# Nanobody mutations at the interface with LsrG

The target is the autoinducer 2-degrading protein LsrG from Alphaproteobacteria.

Target sequence: MFVVTVEVVLKEDVIEELRSAFLAMDKASAEEAGCIKYVSSADVHDPRIIRIYEEWESMDALTLHFKTPHMTEFQKVFASVEASSMQAKVYEISRELPFPN

Starting nanobody sequence: QVQLVESGGGLVQAGGSLTLSCVASGRTIRNFTMGWFRQAPGKEREFVAAIDGNDGSTNYADSVKGRFTISRDDAKNTVYLQMNSLKPEETAVYYCAALLFYYLGTDEGDYLYWGQGTQVTVSS

The two are predicted to dock like this:
């Protein structure tokens, strides 16, 4: 299992302009084969900060994700806005531990 | 909207060197993965090299590893391809391309924006 974390810091607070694109992207991505979870969230303290949390069964599934039509459409929308930073990381999960009692 | 313009193509002898440049306009390339592709006459367009905007990670086609170097200068909004030890089979139109995000795509379908191309001719 692989976890992907993405952090985008927008130059301006334009989340309302992007909301429908994020909703469409999250829904389509969550329906992909090998996608366990795909969620976009705005930071509660700074609405310019957007975080995407993803869980994937395999790196092959994640690679196919970048080739989807909804990724292409999302790129077009995101190209119309300006971000001050964008960072992404992929973690391979060795095991899931039980929550402590 | 990102517009990409390649330059630096031309005629070069086998074993020679060339530097290609791709100047972007309309938006900073800072958050883009930048790539180079090439298309020889009668062939499909093929991946050459890519460099991401996240940490500067690179990927190269096996046929060019050790001879070609991709680099970027985000302040000049420019990506470069240094080509050394050129071979006649590397005669092609070379295209600059861009995709948003950190993905080092190797397929042309991964890339959203494309330049018009610059001709490189390697004589034997």
């Amino acid at each position: 299992m692989f976890v992907v974390t993405v952090e985008v810091v927008l130059k301006e607070d334009v989340i309302e302009e992007l909301r429908s694109a994020f909703l469409a992207m999250d829904k389509a991505s969550a329906e992909e084969a090998g996608c366990i979870k795909y969620v976009s969230s705005a930071d509660v303290h700074d609405p310019r900060i957007i975080r995407i949390y993803e869980e994937w069964e395999s790196m092959d599934a994640l690679t196919l994700h970048f080739k989807t039509p909804h990724m292409t459409e999302f790129q077009k929308v995101f190209a119309s806005v300006e971000a001050s930073s964008m960072q992404a990381k992929v973690y391979e999960i060795s095991r899931e531990l039980p929550f402590p009692n | 909207q990102v517009q990409l313009v390649e330059s630096g193509g031309g005629l070069v002898q086998a074993g020679g060197s060339l530097t290609l440049s791709c100047v972007a306009s309309g938006r900073t390339i800072r958050n883009f993965t930048m790539g180079w592709f090439r298309q020889a006459p009668g062939k499909e367009r093929e991946f050459v090299a890519a460099i991401d905007g996240n940490d500067g990670s690179t990927n190269y086609a096996d046929s060019v590893k050790g001879r070609f170097t991709i680099s970027r200068d985000d302040a000049k909004n420019t990506v470069y391809l240094q080509m050394n030890s050129l071979k006649p089979e590397e005669t092609a139109v070379y295209y600059c391309a861009a995709l948003l995000f950190y993905y080092l795509g190797t397929d042309e379908g991964d890339y959203l924006y494309w330049g018009q191309g610059t001709q490189v001719t390697v004589s034997s």

All structures and binding outcomes described here are computational predictions, and none comes from an experiment.

## CDR3 and the target helices

Trial 1 introduces F101→Y in the binder's CDR3, where the phenylalanine rests against target M71, F74, Q75, F78 and M86. Given this mutation, the model expects diminished binding, so the starting design remains the incumbent. The variant has no reliable pose, but its added hydroxyl may be costly to bury in these largely nonpolar surroundings.

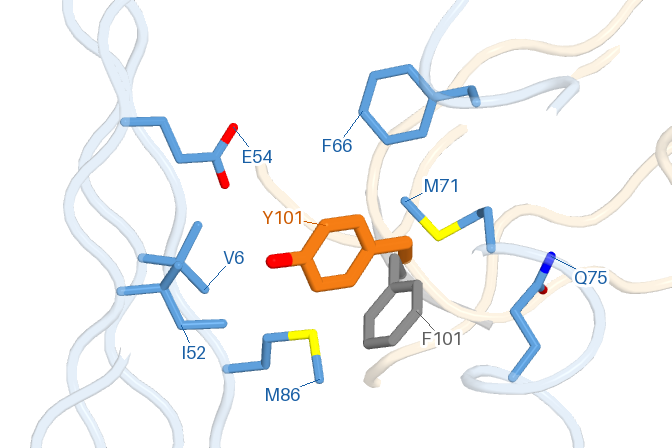
F101→Y, with the old side chain in gray, the new one in orange and target residues, including F66, M71, Q75 and M86, in blue. These views use one predicted model apiece and draw its polar contacts as dashes; the text counts only contacts that most of the models share.

Trial 2 combines L100→H and D110→Y in CDR3. Binder L100 touches target Q75 and F78 and hydrogen-bonds to Q75 through its backbone, while binder D110 forms a salt bridge with target K67. Predicted affinity goes down, and the binder cannot be placed with confidence. Losing the nonpolar leucine, the charge pair or both could be responsible.

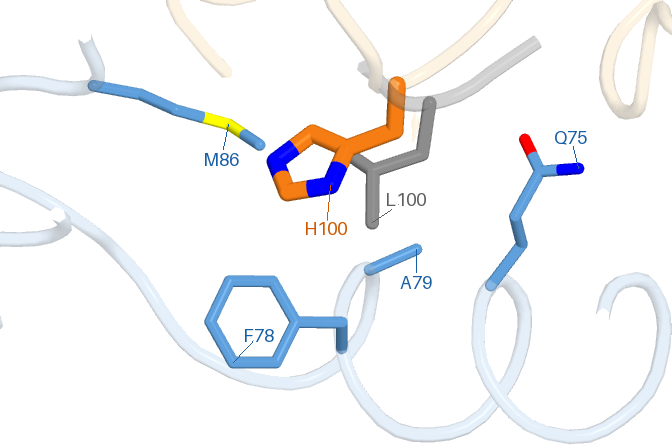
L100→H beside target Q75, F78, A79 and M86.

Trial 3 makes Y102→V, replacing a CDR3 ring that contacts target V6, F66 and A88. In this variant, the modelled interaction with the target is weakened. No dependable pose emerges, though valine is plausibly too short to span the target's helix and strands as tyrosine does.

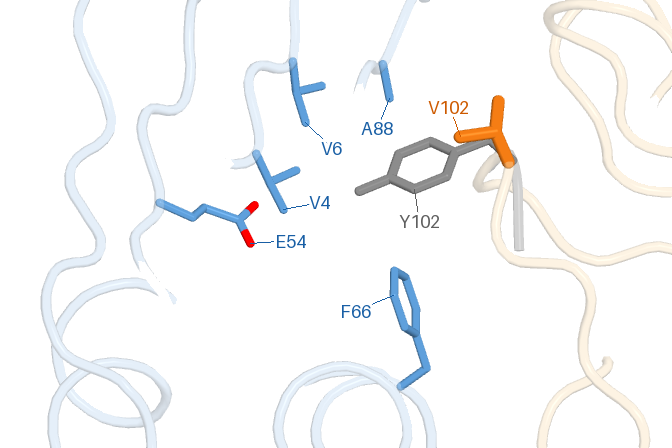
Y102→V with target V4, V6, E54, F66 and A88.

Trial 4 tests D110→K alone, reversing the charge of a CDR3 partner of target K67. The variant's affinity is estimated to be lower than the incumbent's. Its geometry is uncertain, but lysine cannot keep the salt bridge and may repel K67. Loss of that bridge would also fit trial 2.

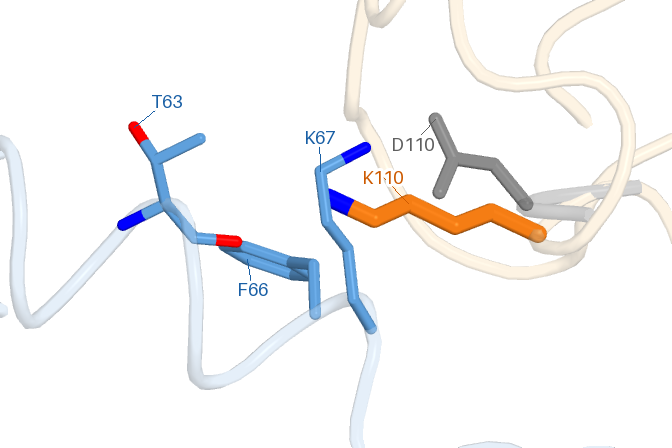
D110→K, overlaid on the earlier design's pose, near target T63, F66 and K67.

Trial 5 applies Y102→G, removing the CDR3 side chain that meets target V6, F66 and A88. With glycine here, the model expects weaker binding. New contacts cannot be assigned, but the mutation probably leaves a gap and makes the loop more flexible.

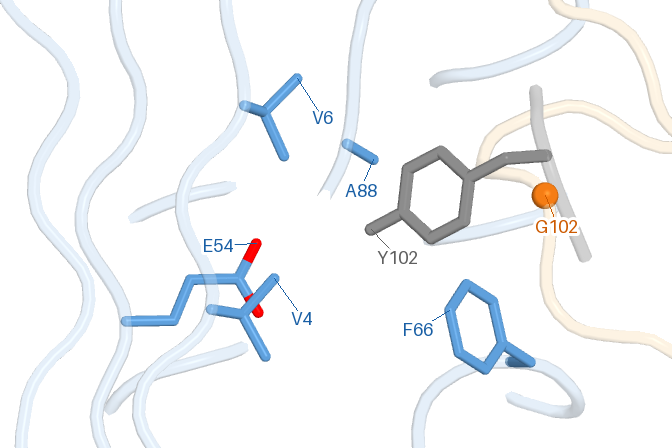
Y102→G with target V4, V6, E54, F66 and A88.

Trial 6 makes L99→V at a CDR3 position that only grazes target Q75. The affinity prediction moves down, and no trustworthy pose is found. So marginal a contact does not explain the result, although the leucine may help shape the loop.

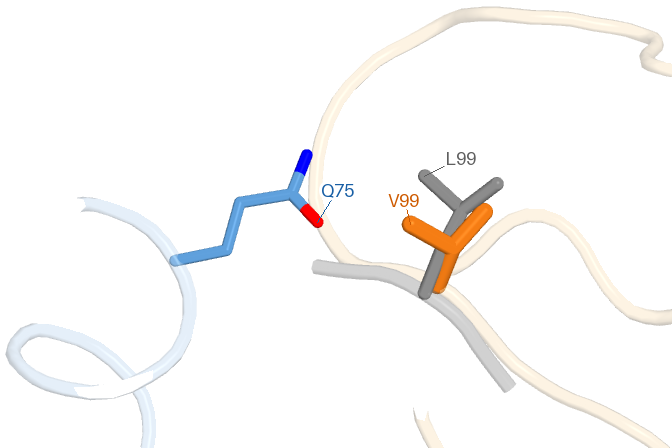
L99→V beside target Q75.

Trial 7 introduces Y103→N in CDR3, where the tyrosine lies against target F66. The variant's interaction with the target is predicted to weaken, and the starting design stays the incumbent. Its pose is unresolved, but a small polar amide is probably a poor substitute for a ring next to phenylalanine.

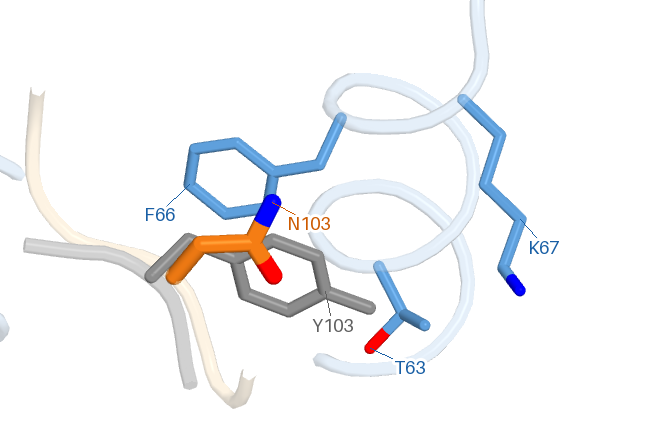
Y103→N near target T63, F66 and K67.

## The target loop and strand from E82 to A88

Trial 8 pairs T28→S with N31→L in CDR1. Binder T28 brushes target E82, and binder N31 hydrogen-bonds to the backbone of target A83. Affinity is estimated to be higher than the incumbent's, and both mutations are carried forward.

Binder S28 has no persistent contact, whereas L31 settles against target A83 and M86. Binder Y102 also leaves target V6, F66 and A88 to lie against M86 and hydrogen-bond to its backbone. Nonpolar packing by the leucine is a plausible contributor, but neither mutation is tested alone.

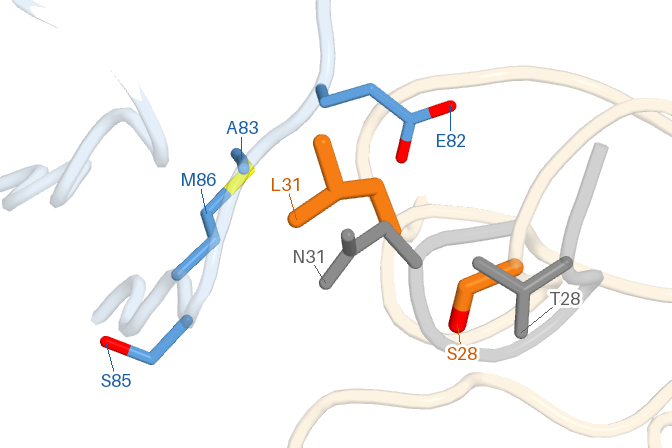
N31→L and T28→S with target E82, A83, S85 and M86.

Trial 9 repeats Y102→G in the new incumbent, where this CDR3 tyrosine touches target M86 and bonds to its backbone. Given the mutation, the model expects greatly diminished binding. No reliable pose is obtained, but glycine can supply neither side-chain interaction, which suggests that the tyrosine matters in both of its arrangements.

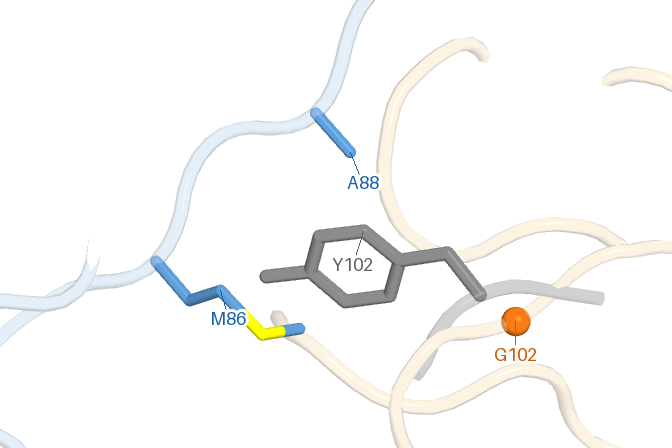
Y102→G beside target M86 and A88.

Trial 10 makes N54→M in CDR2, replacing an asparagine that hydrogen-bonds to the backbone of target A88. Computed affinity falls, and the asparagine is retained. The variant's placement is uncertain, and the likely cost is that methionine has no amide with which to make the same bond.

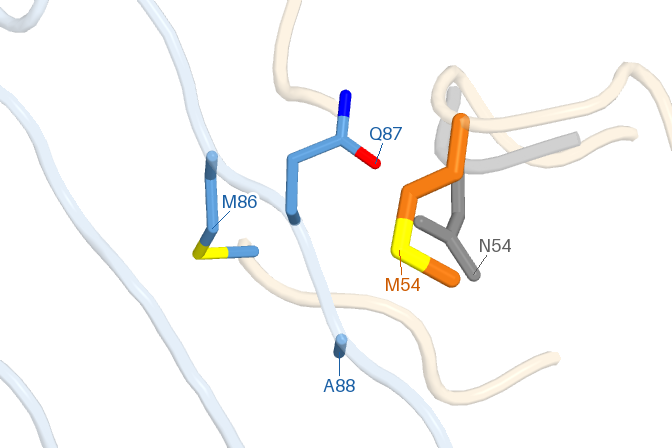
N54→M with target M86, Q87 and A88.

## The rim of the interface

Trial 11 introduces G26→I in CDR1, where the glycine scarcely reaches target E82. In this variant, the predicted interaction is greatly strengthened, and it becomes the incumbent.

Binder I26 now rests on target A79, and the pose shifts. Binder R27 gives up its side-chain hydrogen bonds to the backbone of target F78, A79 and V81, gaining a backbone-to-backbone bond with A79 and contact with S80. Binder L31 also reaches target F78. The benefit may come from both the added nonpolar contact and the reseating of CDR1 against the end of the target helix.

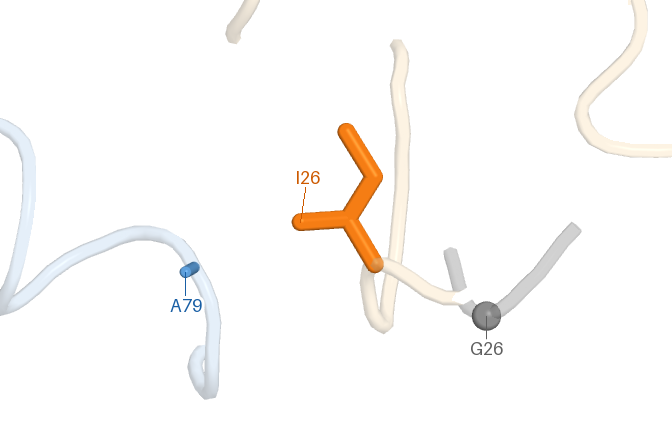
G26→I beside target A79.

Trial 12 tests G109→D at a CDR3 position with no lasting target contact. The variant's affinity is estimated to be close to the incumbent's, and the mutation is not kept. The aspartate likewise finds no steady partner, which probably accounts for the neutral result. Elsewhere, binder R30 gains a hydrogen bond to the backbone of target S84 without evident benefit.

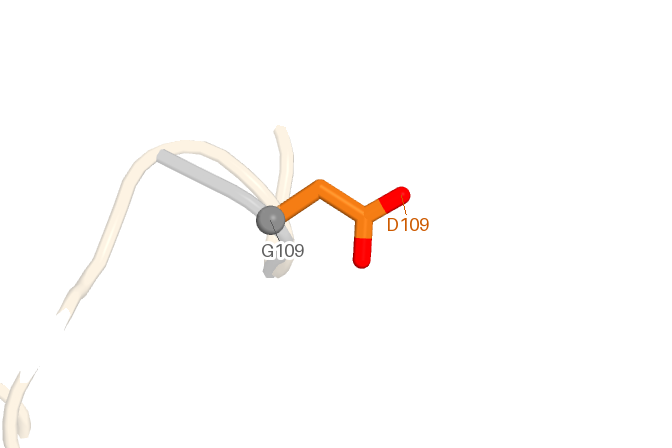
G109→D, with no target residue near enough to be drawn.

Trial 13 makes R30→I in CDR1, where the arginine lies against target S84. With this mutation, the model expects improved binding, and the variant becomes the incumbent. Binder I30 covers target A83, S84 and S85. Nearby, binder S28 now touches target A83 and hydrogen-bonds to its backbone, and binder L31 adds contact with target V81. A compact, branched side chain may let CDR1 fit this stretch more closely than a long, charged one does.

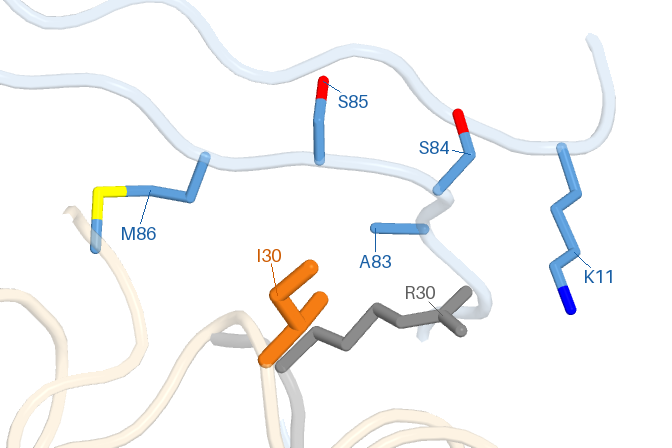
R30→I with target K11, A83, S84, S85 and M86.

## The CDR3 aromatics around target F66

Trial 14 introduces Y103→S, replacing a CDR3 tyrosine that now contacts target T63 and F66. Predicted affinity drops, and the incumbent stands. The serine still touches F66 but not T63, and binder I30 loses contact with target S85. As with asparagine in trial 7, a small polar residue seems to cover too little of this helix.

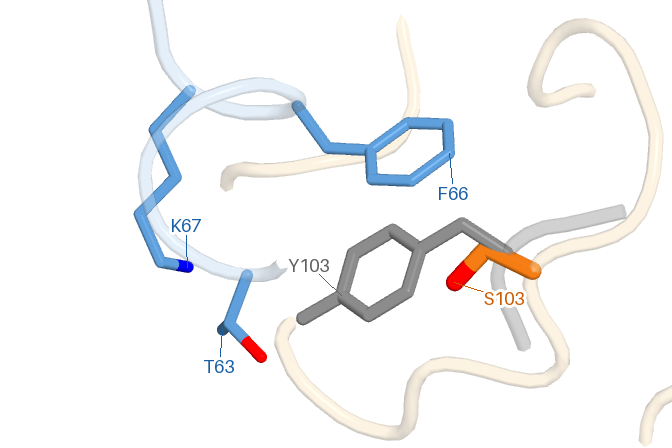
Y103→S near target T63, F66 and K67.

Trial 15 makes F101→W in CDR3, where the phenylalanine now sits against target V8, F74 and M86. In this variant, the modelled interaction is strengthened, and the mutation is carried forward. Tryptophan keeps those partners and adds target F66 and F78, so its larger ring system probably fills the hydrophobic pocket more completely. This suggests that tyrosine's difficulty in trial 1 lies in its hydroxyl rather than its bulk, although the two mutations are tested in different backgrounds.

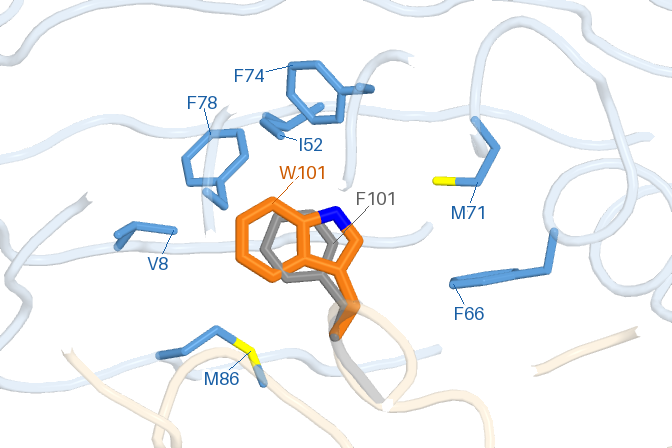
F101→W among target V8, I52, F66, M71, F74, F78 and M86.

Trial 16 tests Y102→L in CDR3, where the incumbent's tyrosine contacts target F66 and A88. The variant's affinity is estimated to be far lower than the incumbent's, and the tyrosine stays. Leucine touches target M86 and A88 but misses F66. Binder Y103 gains contact with target K67, while binder I30 loses target S84. Together with the valine and glycine variants, this suggests that the position needs tyrosine's reach, ring or hydroxyl, and that hydrophobicity alone is insufficient.

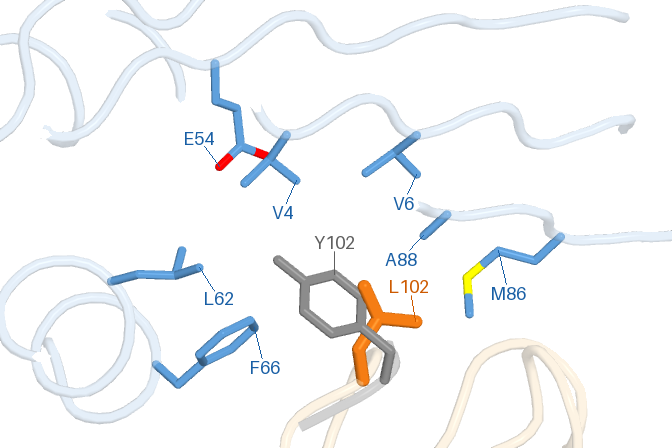
Y102→L with target residues including V6, F66, M86 and A88.

## The interface as a whole

The best design overall carries G26→I, T28→S, R30→I, N31→L and F101→W. It is predicted to bind far better than the starting nanobody, and its interface is modelled with confidence.

Final nanobody sequence: QVQLVESGGGLVQAGGSLTLSCVASIRSIILFTMGWFRQAPGKEREFVAAIDGNDGSTNYADSVKGRFTISRDDAKNTVYLQMNSLKPEETAVYYCAALLWYYLGTDEGDYLYWGQGTQVTVSS

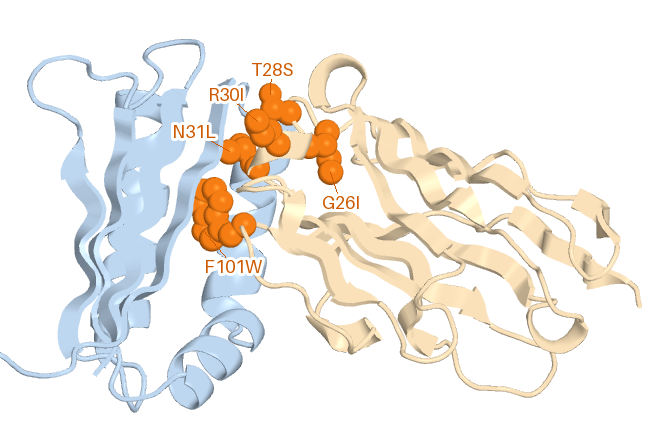
The final complex, with the target in pale blue, the binder in pale orange and side chains that differ from the start as orange spheres.

Against LsrG, the predictions favor a run of aromatic residues in CDR3. Binder W101 occupies the pocket formed by target V8, F66, F74, F78 and M86. Binder Y102 spans target F66 and A88, and binder Y103 covers target T63 and F66. Beside them, binder L100 lies along target F74, Q75 and F78, while the acidic binder residues D107 and D110 pair with target K67.

In CDR1, the predictions favor aliphatic side chains at positions 26, 30 and 31, which follow the target from the helix end at F78 and A79 through to the strand at M86. Hydrogen bonds to the target backbone complement this packing: binder R27 bonds to A79, binder S28 to A83 and, from CDR2, binder N54 to A88. Binder R27 also forms a salt bridge with target E82.

The changes to avoid in the binder, according to the predictions, are tyrosine at 101, glycine or aliphatic residues at 102, small polar residues at 103, a positive charge at 110, methionine in place of the amide at 54, and shortening L99 to valine. An added charge at 109, where no target partner is in reach, brings no predicted gain.